Target, a bacterial HAD-IA family hydrolase: MSSYRAYIFDLDGTITNTMVVWLDLFRQALAHFKVPSPEDSMIMKYTHDWREMVNLGLPEEKVLEFSSYMTEKAHTHLPEAAFHVGAYETLDSLKNNREKIAIFSNMDRPLFESAIKHRNLHTITSVTIAGTDVPHRKPKPDGILRALELLKIPKKEHTNVVYIGDKETDIQSARAAGVTSILYYPASHQNMYKLEELKLHKPDRIITDWSQLLT
Starting binder, a 71-residue minibinder: NATLEDIKEFLEEQRQKVKSGEIDVDELTVEGFEEIQKEFKRRYKSKIGSLFGIFEDREQALSLFKYLLRR

A model of the two together, with the target as the first chain:
Amino acid sequence: MSSYRAYIFDLDGTITNTMVVWLDLFRQALAHFKVPSPEDSMIMKYTHDWREMVNLGLPEEKVLEFSSYMTEKAHTHLPEAAFHVGAYETLDSLKNNREKIAIFSNMDRPLFESAIKHRNLHTITSVTIAGTDVPHRKPKPDGILRALELLKIPKKEHTNVVYIGDKETDIQSARAAGVTSILYYPASHQNMYKLEELKLHKPDRIITDWSQLLT
Amino acid sequence: NATLEDIKEFLEEQRQKVKSGEIDVDELTVEGFEEIQKEFKRRYKSKIGSLFGIFEDREQALSLFKYLLRR
């Protein structure tokens, strides 16, 4: 098995199973505001568009209150998200093999720093890039390029670097940076993201289990 | 972290800026909104991201902000 030159990881939804927690909180908010919960396969339609939430039954005058409720719940509960199965073991194996590792997230630095420390990810790598550390967040390549610079990867070797993420913006950012894009698409995401829509962004590789990264 | 009342107070201040012409809601960009969010974070010491951080899409957060400023 050939080793990549370096490994850059998204955090939320890739290392940590935060999307399951977020969707659970979203359903709790819908119930609290007495809004009908959509079918599992359709819920992502309503999580990204406040107008669609109004169409679903959220009164317009409650939109601010809903947003505030969700923000408070996310603050309390997203840090409680477990690792995806095999994620920490994979990171630990890469570290023990002295591979070059970075973690990149669109989060603001203070929240990102807290998430890193809460999960002891600072013992895996000191190369961490927050959204606030760069001029442009994903899908722009800025964070990945910054990681490459900090890891001291020559430009000629960028195609041997992998970026692992779970969203279309991860694929887009990796392609724009000129690194290999690996889409992480575990079973838990199948009701959140449509694989065919993610494939339109042309990831170089798709894994559904962390054991597949190093094999 | 900012309470709902803190958010309402901040929005009302922004509405006054719209009335005075200091903010042109129709011309407000994502970049302009992000500058306003920096002020919000500084004033209320919010550590959890943007004013409407549940909306991962920044255009959706901007859309909601514009809607609330017009009300």

The binder is a small bundle of three helices. Its first and third helices lie against helices of the target, where the target's Trp50, Val63, Leu64 and Ser67 make a mostly greasy surface with Glu60 at its edge. Between the binder's second and third helices runs a long loop, residues 48 to 56, which reaches towards the target's Thr71 and His75 on one side and its Asp10, Asp12, Asn106 and Met107 on the other. The target's charged residues, especially Asp108, Arg137 and Lys167, surround this second area.

In the starting model, the binder's Leu4, Leu11, Phe52 and Leu68 pack against the target's Leu64, while Phe55, Leu64 and Tyr67 pack against its Trp50. Lys41 pairs with the target's Asp108, and Arg71 pairs with Glu60.

Structures and outcomes alike are computed estimates, not measurements, and only experiments could confirm them. Each round names its substitutions and the contacts at stake first, so there is time to guess before reading on.

## Round 1: I7Q, G53S, I54V

Three substitutions go in together. Ile7, on the binder's first helix, only grazes the target's Leu64 and Ser68. Gly53, in the long loop, has no side chain and no steady contact. Its neighbor Ile54 packs against the target's Met70 and Thr71.

I7Q, G53S and I54V, taken together against the target: predicted favorable. All three are carried forward into the current lead.

The modelled binder shifts on the surface. Gln7 now hydrogen-bonds to the target's Ser68, and Ser53 to His75. Val54 settles among Trp22, Trp50, Thr71, Ala74 and His75, and the backbone of Leu51 gains a hydrogen bond to Thr71. In exchange, Leu4 loses its packing on the target's Leu64, and Ser63 its hydrogen bond to Trp50. A slightly smaller side chain at 54 may fit this pocket more easily, but the gain belongs to the set, not to any one member.

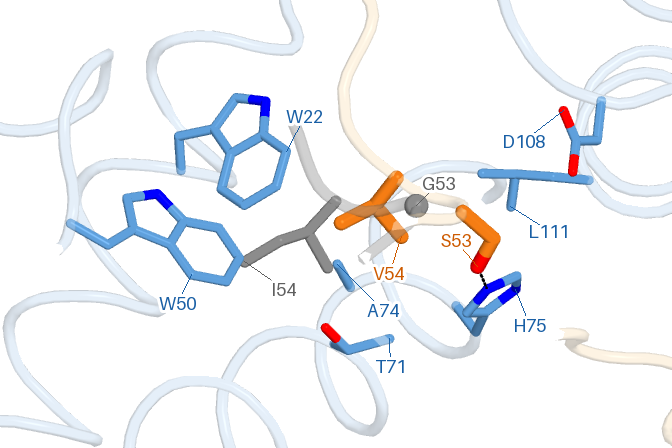
Close-up of I54V and G53S near the target's Trp22, Trp50, Thr71, Ala74, His75, Asp108 and Leu111, with the old side chains gray, the new ones orange, the target's residues blue, and the old binder laid onto the new pose. In every panel, a dashed line is a polar contact in that particular model; the discussion ignores those that don't recur across predictions.

## Round 2: K8R, L68A, R71Q

Lys8, on the first helix, makes only light contact with the target's Leu64. Leu68, near the end of the third helix, packs on that same leucine. Arg71, the last residue, lies against the target's Glu60 and forms a salt bridge with it.

When K8R, L68A and R71Q are applied, contact with the target should weaken severely. The current lead stays as it is.

The model finds no placement it can trust for this variant, so there are no new contacts to read. Alanine offers much less greasy surface than leucine, and neutral glutamine cannot form a salt bridge with Glu60; either loss, or both, could contribute.

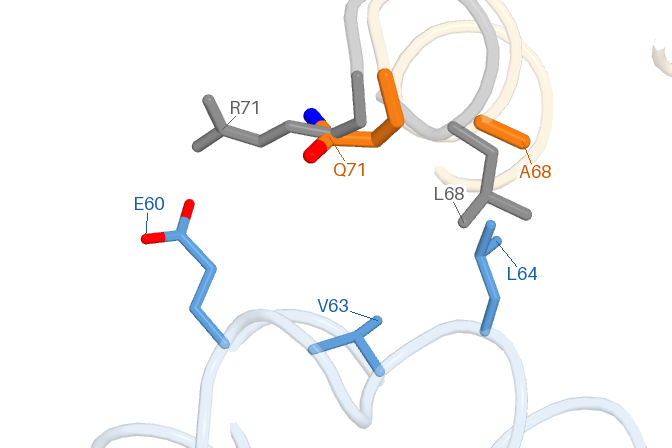
Close-up of L68A and R71Q near the target's Glu60, Val63 and Leu64.

## Round 3: I48R

Ile48 opens the long loop. Its side chain packs on the target's His75, and its backbone hydrogen-bonds to the same residue. The substitution puts a long, positively charged side chain here, with the target's Glu72 nearby.

Per the model, I48R probably lowers affinity for the target. It is not carried forward.

Locally, the result looks surprising. Arg48 keeps both contacts with His75 and adds a salt bridge to Glu72 and a hydrogen bond to Thr76. Elsewhere, however, the backbone of Leu51 lets go of Thr71, and Glu56 no longer packs on Met107, even as Leu4 and Phe52 come to rest on the target's Leu64. One inference is that the new charge pair costs more in the rest of the loop than it returns.

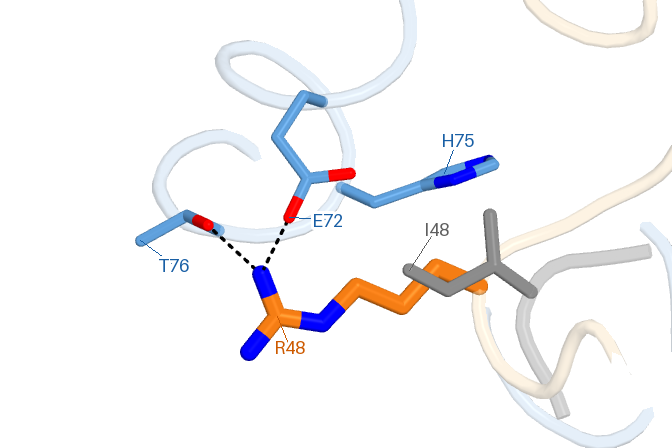
Close-up of I48R near the target's Glu72, His75 and Thr76.

## Round 4: S53A

Ser53 arrived in the first round and hydrogen-bonds to the target's His75. Alanine is about the same size but has no hydroxyl group, so this substitution tests that bond almost alone.

S53A against the target: no clear effect predicted. The current lead keeps Ser53.

Ala53 loses the hydrogen bond and merely brushes the target's Met107 and Asp108. The bond therefore seems to add little in the model, perhaps because it sits among stronger contacts made by neighboring residues.

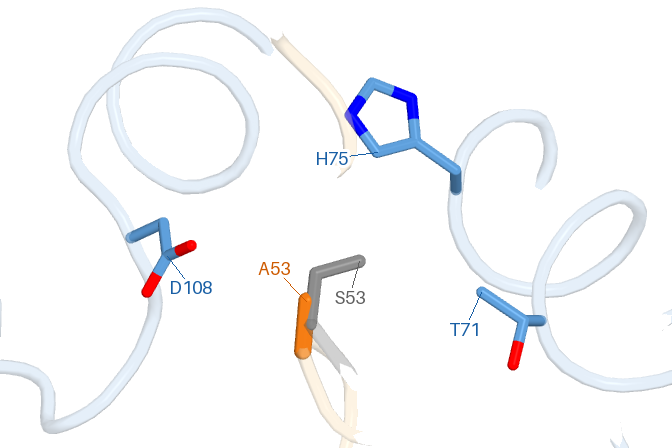
Close-up of S53A near the target's Thr71, His75 and Asp108.

## Round 5: V54I, Q60T, L64I

Val54 fills the pocket formed by the target's Trp22, Trp50, Thr71, Ala74 and His75. Gln60, early in the third helix, packs on the target's His48, and its side chain hydrogen-bonds to that residue's backbone. The binder's Leu64, one helical turn later, lightly touches Trp50, Arg51, Val63 and Ser67.

When V54I, Q60T and L64I are applied, contact with the target should weaken drastically. None is kept.

No dependable pose emerges. All three changes are modest in size, which suggests a closely fitted interface. The shorter threonine may no longer reach His48, but this round cannot show which change does the damage.

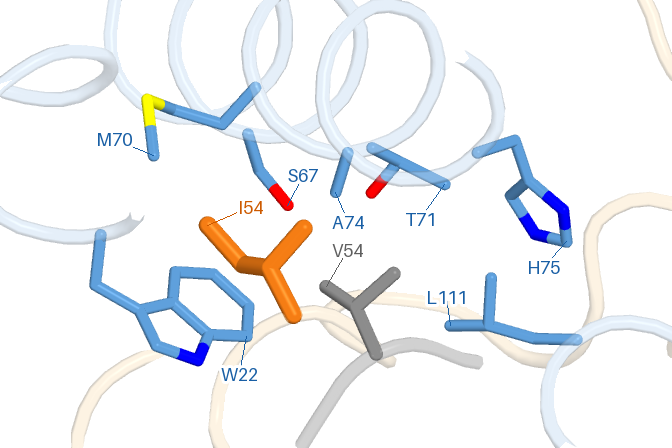
Close-up of V54I near the target's Trp22, Ser67, Met70, Thr71, Ala74, His75 and Leu111.

## Round 6: L11F, F55L, L68I

These substitutions swap one greasy side chain for another. Leu11 on the first helix and Leu68 on the third both pack on the target's Leu64. Phe55, near the end of the loop, packs on Trp50.

Per the model, this trio probably does not alter affinity for the target by much. The current lead is unchanged.

Phe11 still packs on the target's Leu64, and Leu55 still packs on Trp50. Ile68 covers Val63 as well as Leu64. Phe52 gains contact with Ser67, while the backbone of Leu51 loses its bond to Thr71. The likely reason for the small net effect is that greasy character is preserved at all three positions.

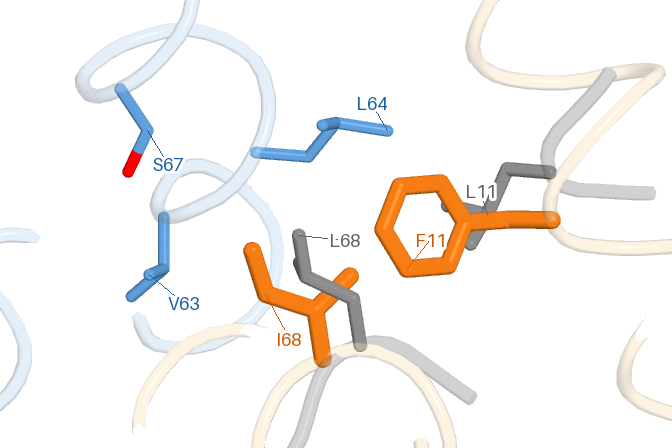
Close-up of L68I and L11F near the target's Val63, Leu64 and Ser67.

## Round 7: L51Y, L64M, Y67D

Leu51, in the loop, packs on the target's Ser67 and Ser68, and its backbone hydrogen-bonds to Thr71. The binder's Leu64 touches the Trp50 and Val63 area lightly. Tyr67 packs on the target's Arg51 and Val63 and hydrogen-bonds to Glu60.

L51Y, L64M and Y67D against the target: strongly unfavorable, by prediction. The current lead stands.

The model again gives no pose worth interpreting. Y67D is a plausible contributor, since it replaces a broad aromatic ring with a negative charge close to the target's negative Glu60. The other two substitutions may also matter.

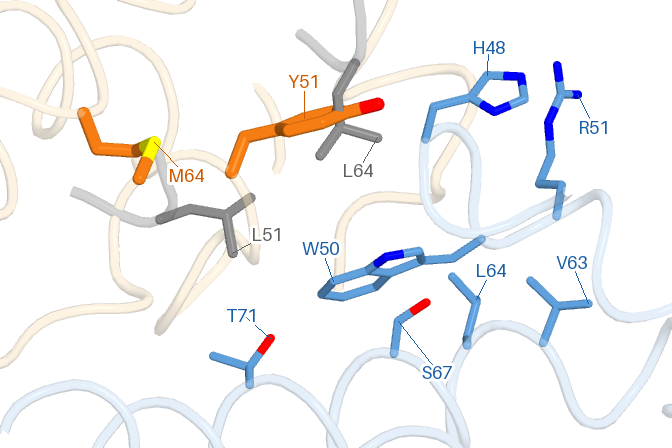
Close-up of L51Y and L64M near the target's His48, Trp50, Arg51, Val63, Leu64, Ser67 and Thr71.

## Round 8: E34L

Glu34 sits on the binder's second helix, at the rim of the interface, and only lightly touches the target's Arg137. Leucine removes its negative charge and changes nothing else.

When E34L is applied, contact with the target should weaken greatly. Glu34 stays in the current lead.

Leu34 makes no steady contact, and the whole binder shifts. Val54 drops away from Ala74 and His75, and the backbone of Leu51 loses Thr71, although Leu4 and Phe52 gain packing on the target's Leu64. The likely reason is the lost attraction between Glu34 and the positively charged Arg137.

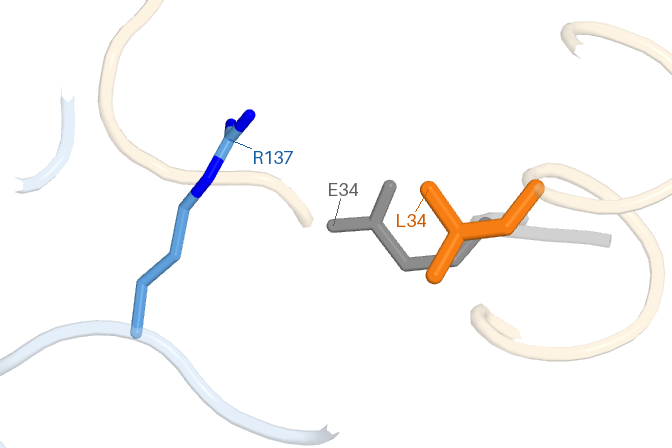
Close-up of E34L near the target's Arg137.

## Round 9: S50R, L51R, V54A

All three positions lie in the long loop. Ser50 barely meets the target's Thr71. Leu51 packs on Ser67 and Ser68 and holds Thr71 through its backbone. Val54 occupies its pocket beside Trp22 and Trp50.

Per the model, this combination probably lowers affinity for the target by a wide margin. The current lead is retained.

The variant has no reliable pose. Alanine at 54 would leave part of a greasy pocket unfilled, which may explain some of the loss, but the two new arginines cannot be separated from it.

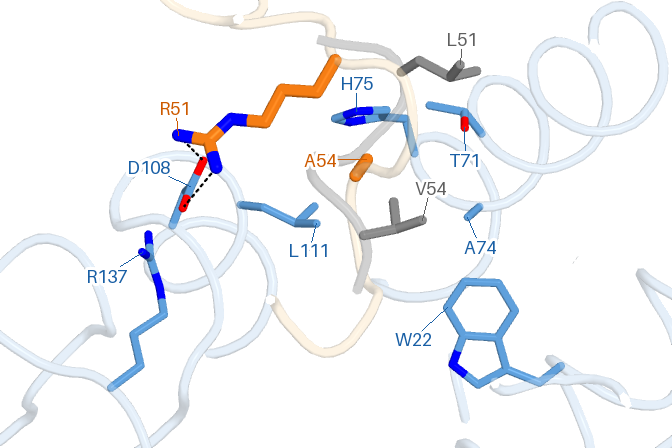
Close-up of V54A and L51R near the target's Trp22, Thr71, Ala74, His75, Asp108, Leu111 and Arg137.

## Round 10: F55E, R58N

Phe55 packs on the target's Trp50. Arg58, at the start of the third helix, packs along the target's Arg137 even though both are positively charged.

F55E and R58N against the target: highly unfavorable, the model predicts. Neither is adopted.

There is no trustworthy pose to examine. Leucine at 55 was tolerated among the swaps of round 6, so a charged glutamate facing Trp50 is a reasonable suspect. R58N removes a like-charge neighbor, yet any relief does not rescue the pair.

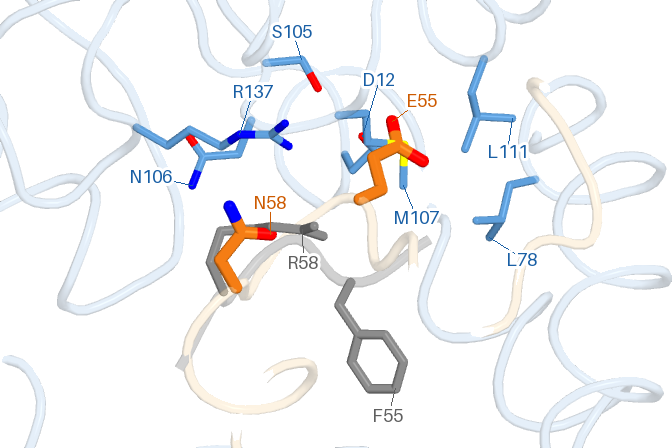
Close-up of F55E and R58N near the target's Asp12, Leu78, Ser105, Asn106, Met107, Leu111 and Arg137, with the variant laid onto the earlier design's pose.

## Round 11: E56M

Glu56, at the end of the loop, has mixed surroundings. It forms a salt bridge with the target's Lys167, packs on Met107, and hydrogen-bonds to Asn106 through its backbone. It also sits near the target's Asp10 and Asp12, which share its negative charge. Methionine would remove both the attraction and the repulsion.

When E56M is applied, contact with the target should weaken profoundly. Glu56 remains in the current lead.

The model cannot place this variant with confidence. Since this is a single substitution, the loss belongs to position 56, and the likeliest cause is the missing charge partner for Lys167.

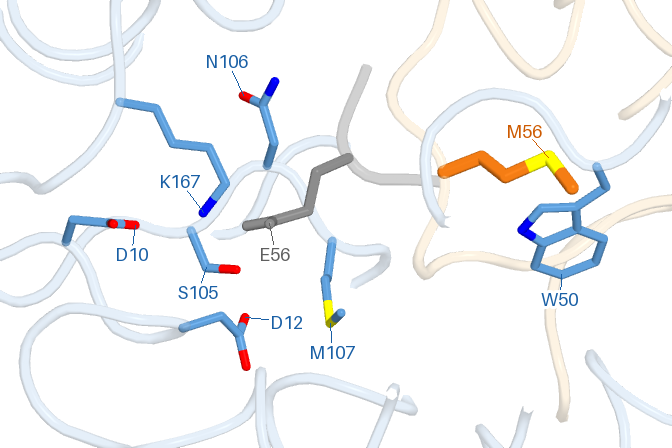
Close-up of E56M near the target's Asp10, Asp12, Trp50, Ser105, Asn106, Met107 and Lys167, with the variant laid onto the earlier design's pose.

## Round 12: I48H

Position 48 returns. Ile48 still packs on the target's His75 and hydrogen-bonds to it through the backbone. Histidine is polar and aromatic, and lacks arginine's length.

Per the model, I48H probably boosts affinity for the target. His48 joins the current lead.

His48 makes the same two kinds of contact with His75 that Ile48 did. An aromatic ring may simply suit a histidine neighbor better, but the contacts themselves do not explain the gain.

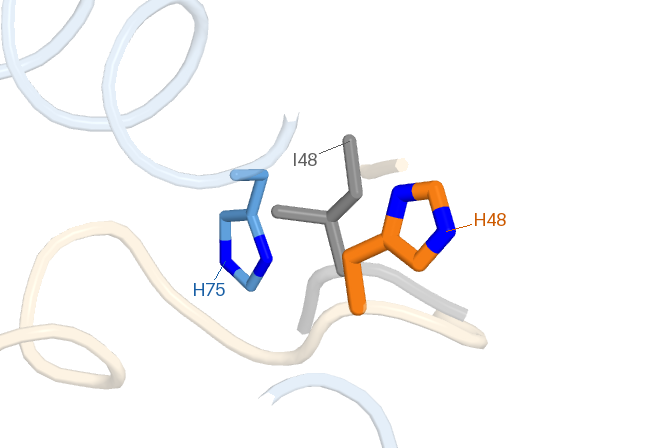
Close-up of I48H near the target's His75.

## Round 13: D6N, K41R

Asp6, on the first helix, has no steady contact with the target. Lys41, on the second helix, forms a salt bridge with the target's Asp108. One substitution removes a negative charge away from the contacts; the other keeps a positive charge within them.

D6N and K41R against the target: favorable, in the model's estimate. Both are carried forward.

Arg41 keeps the salt bridge with Asp108, though it now also sits near the like-charged Arg137. Asn6 still touches nothing steadily, and Leu11 regains its packing on the target's Leu64. Arginine can pair with a carboxylate in more ways than lysine can, which may help, but the two substitutions share the credit.

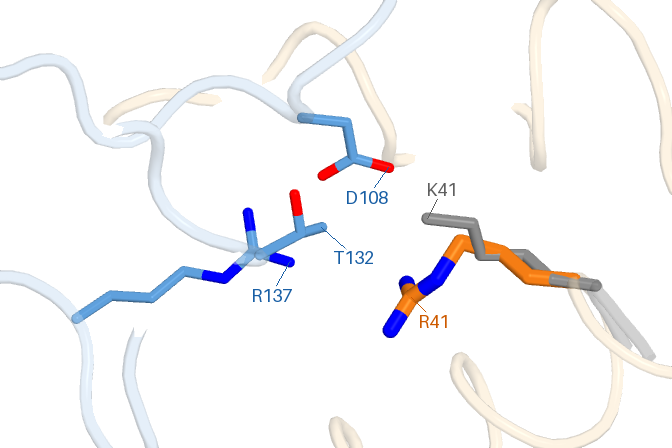
Close-up of K41R near the target's Asp108, Thr132 and Arg137.

## Round 14: N1S

Asn1 is the binder's first residue, at the edge of the interface, where it just brushes the target's Glu72. Serine is smaller and also polar.

When N1S is applied, contact with the target should persist essentially unchanged. The current lead keeps Asn1.

Ser1 has no steady contact at all. The likely reason for the flat result is that there was very little contact to lose.

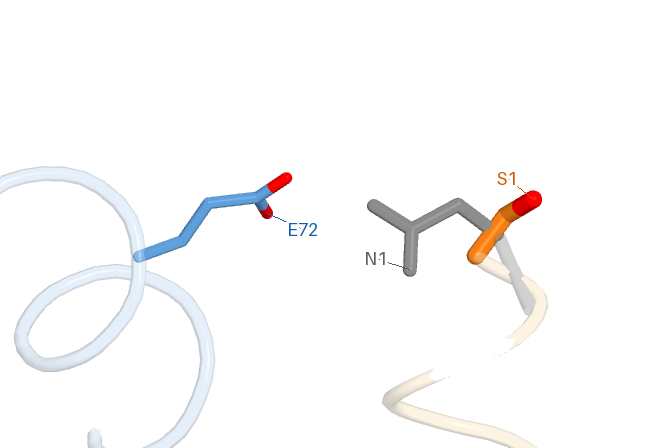
Close-up of N1S near the target's Glu72.

## Round 15: S53K, V54L, R58N

In the current lead, Ser53 hydrogen-bonds to the target's His75 and packs on Asp108. Val54 packs among Trp22, Trp50, Thr71, Ala74 and Leu111. Arg58 lies along Arg137.

Per the model, this set probably lowers affinity for the target very substantially. None of it is kept.

Some new contacts look attractive: Lys53 forms a salt bridge with Asp108, and Asn58 hydrogen-bonds to Arg137. But the binder moves. Leu54 lands among Met53, Phe66, Ser67 and Met70 instead, Glu34 loses its salt bridge with Arg137, and Arg41 loses its own with Asp108. Leucine may be too bulky for valine's pocket, though the three effects cannot be separated.

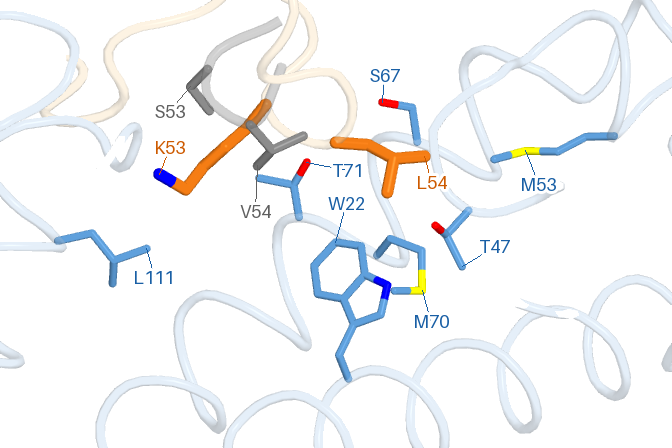
Close-up of V54L and S53K near the target's Trp22, Thr47, Met53, Ser67, Met70, Thr71 and Leu111, with the old binder laid onto the new pose.

## Round 16: L64S

The binder's Leu64 appeared earlier only in company. Here it changes alone. It faces the target's Trp50, Arg51, Val63 and Ser67, touching each lightly.

L64S against the target: very unfavorable, as predicted by the model. Leu64 stays.

No credible pose results. Light contact evidently does not mean small importance here; a short, polar side chain probably suits this greasy stretch poorly.

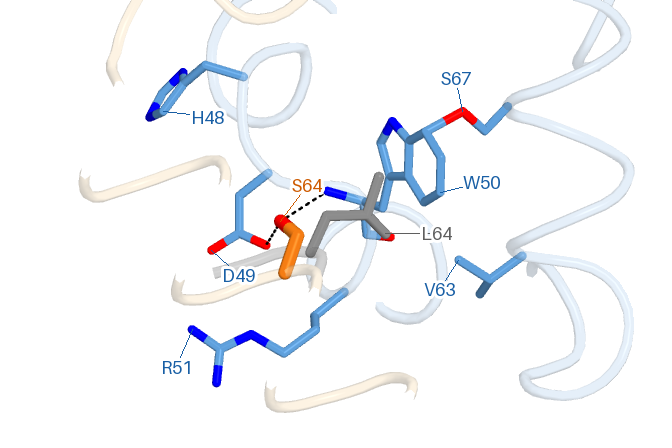
Close-up of L64S near the target's His48, Asp49, Trp50, Arg51, Val63 and Ser67.

## Round 17: Q60N, L64N, L68V

Gln60 now only skims the target's His48 and Asp49. The binder's Leu64 sits in the same light contacts as before, and Leu68 packs on the target's Val63 and Leu64.

When Q60N, L64N and L68V are applied, contact with the target should weaken dramatically. The current lead is untouched.

The model offers no firm pose. Polar asparagine at 64 fits the pattern of the previous round, but Q60N and L68V may add to the loss.

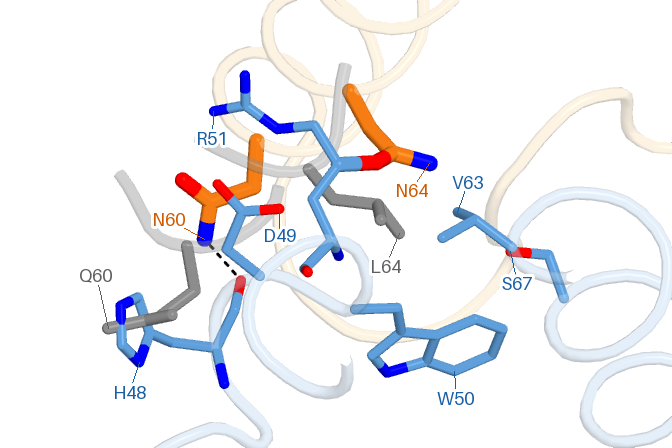
Close-up of L64N and Q60N near the target's His48, Asp49, Trp50, Arg51, Val63 and Ser67.

## The final lead

The best design is the lead from round 13. It carries D6N, I7Q, K41R, I48H, G53S and I54V, and is predicted to bind far better than the starting binder.

Final binder: NATLENQKEFLEEQRQKVKSGEIDVDELTVEGFEEIQKEFRRRYKSKHGSLFSVFEDREQALSLFKYLLRR

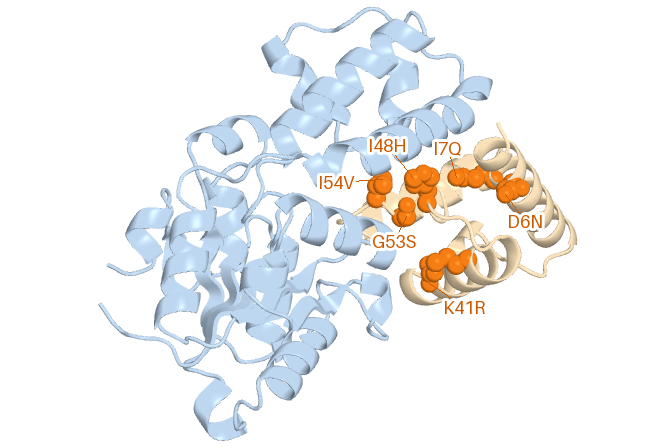
The whole final complex, with the target pale blue, the binder pale orange, and the side chains that differ from the start shown as orange spheres.

## What this target wants from a binder

The predictions favor a greasy third helix facing the target's Trp50, Val63 and Leu64. Position 64 should stay leucine: serine alone is costly, and isoleucine, methionine and asparagine all appear in failing sets. At 68, leucine or isoleucine seems suitable, while alanine and valine occur only in losing combinations. Position 55 needs a greasy side chain against Trp50; phenylalanine and leucine both serve, and glutamate is a poor prospect.

In the loop, valine is the best choice seen at 54. Isoleucine, leucine and alanine all fare worse there, though never tested alone. At 48, histidine is preferred to isoleucine, and isoleucine to arginine. Position 53 is more forgiving, since serine and alanine score alike.

Charge matters at a few points. Glutamate is clearly favored at 34, near Arg137, and at 56, beside Lys167. A positive residue at 41 suits Asp108, and arginine at 71 suits Glu60, though the evidence at 71 comes from a mixed set.

What to avoid is polar or charged side chains against the greasy helices, and the removal of a charge that already has a partner. A new salt bridge is no guarantee either: both arginine at 48 and lysine at 53 gained one in variants that were predicted to bind less well.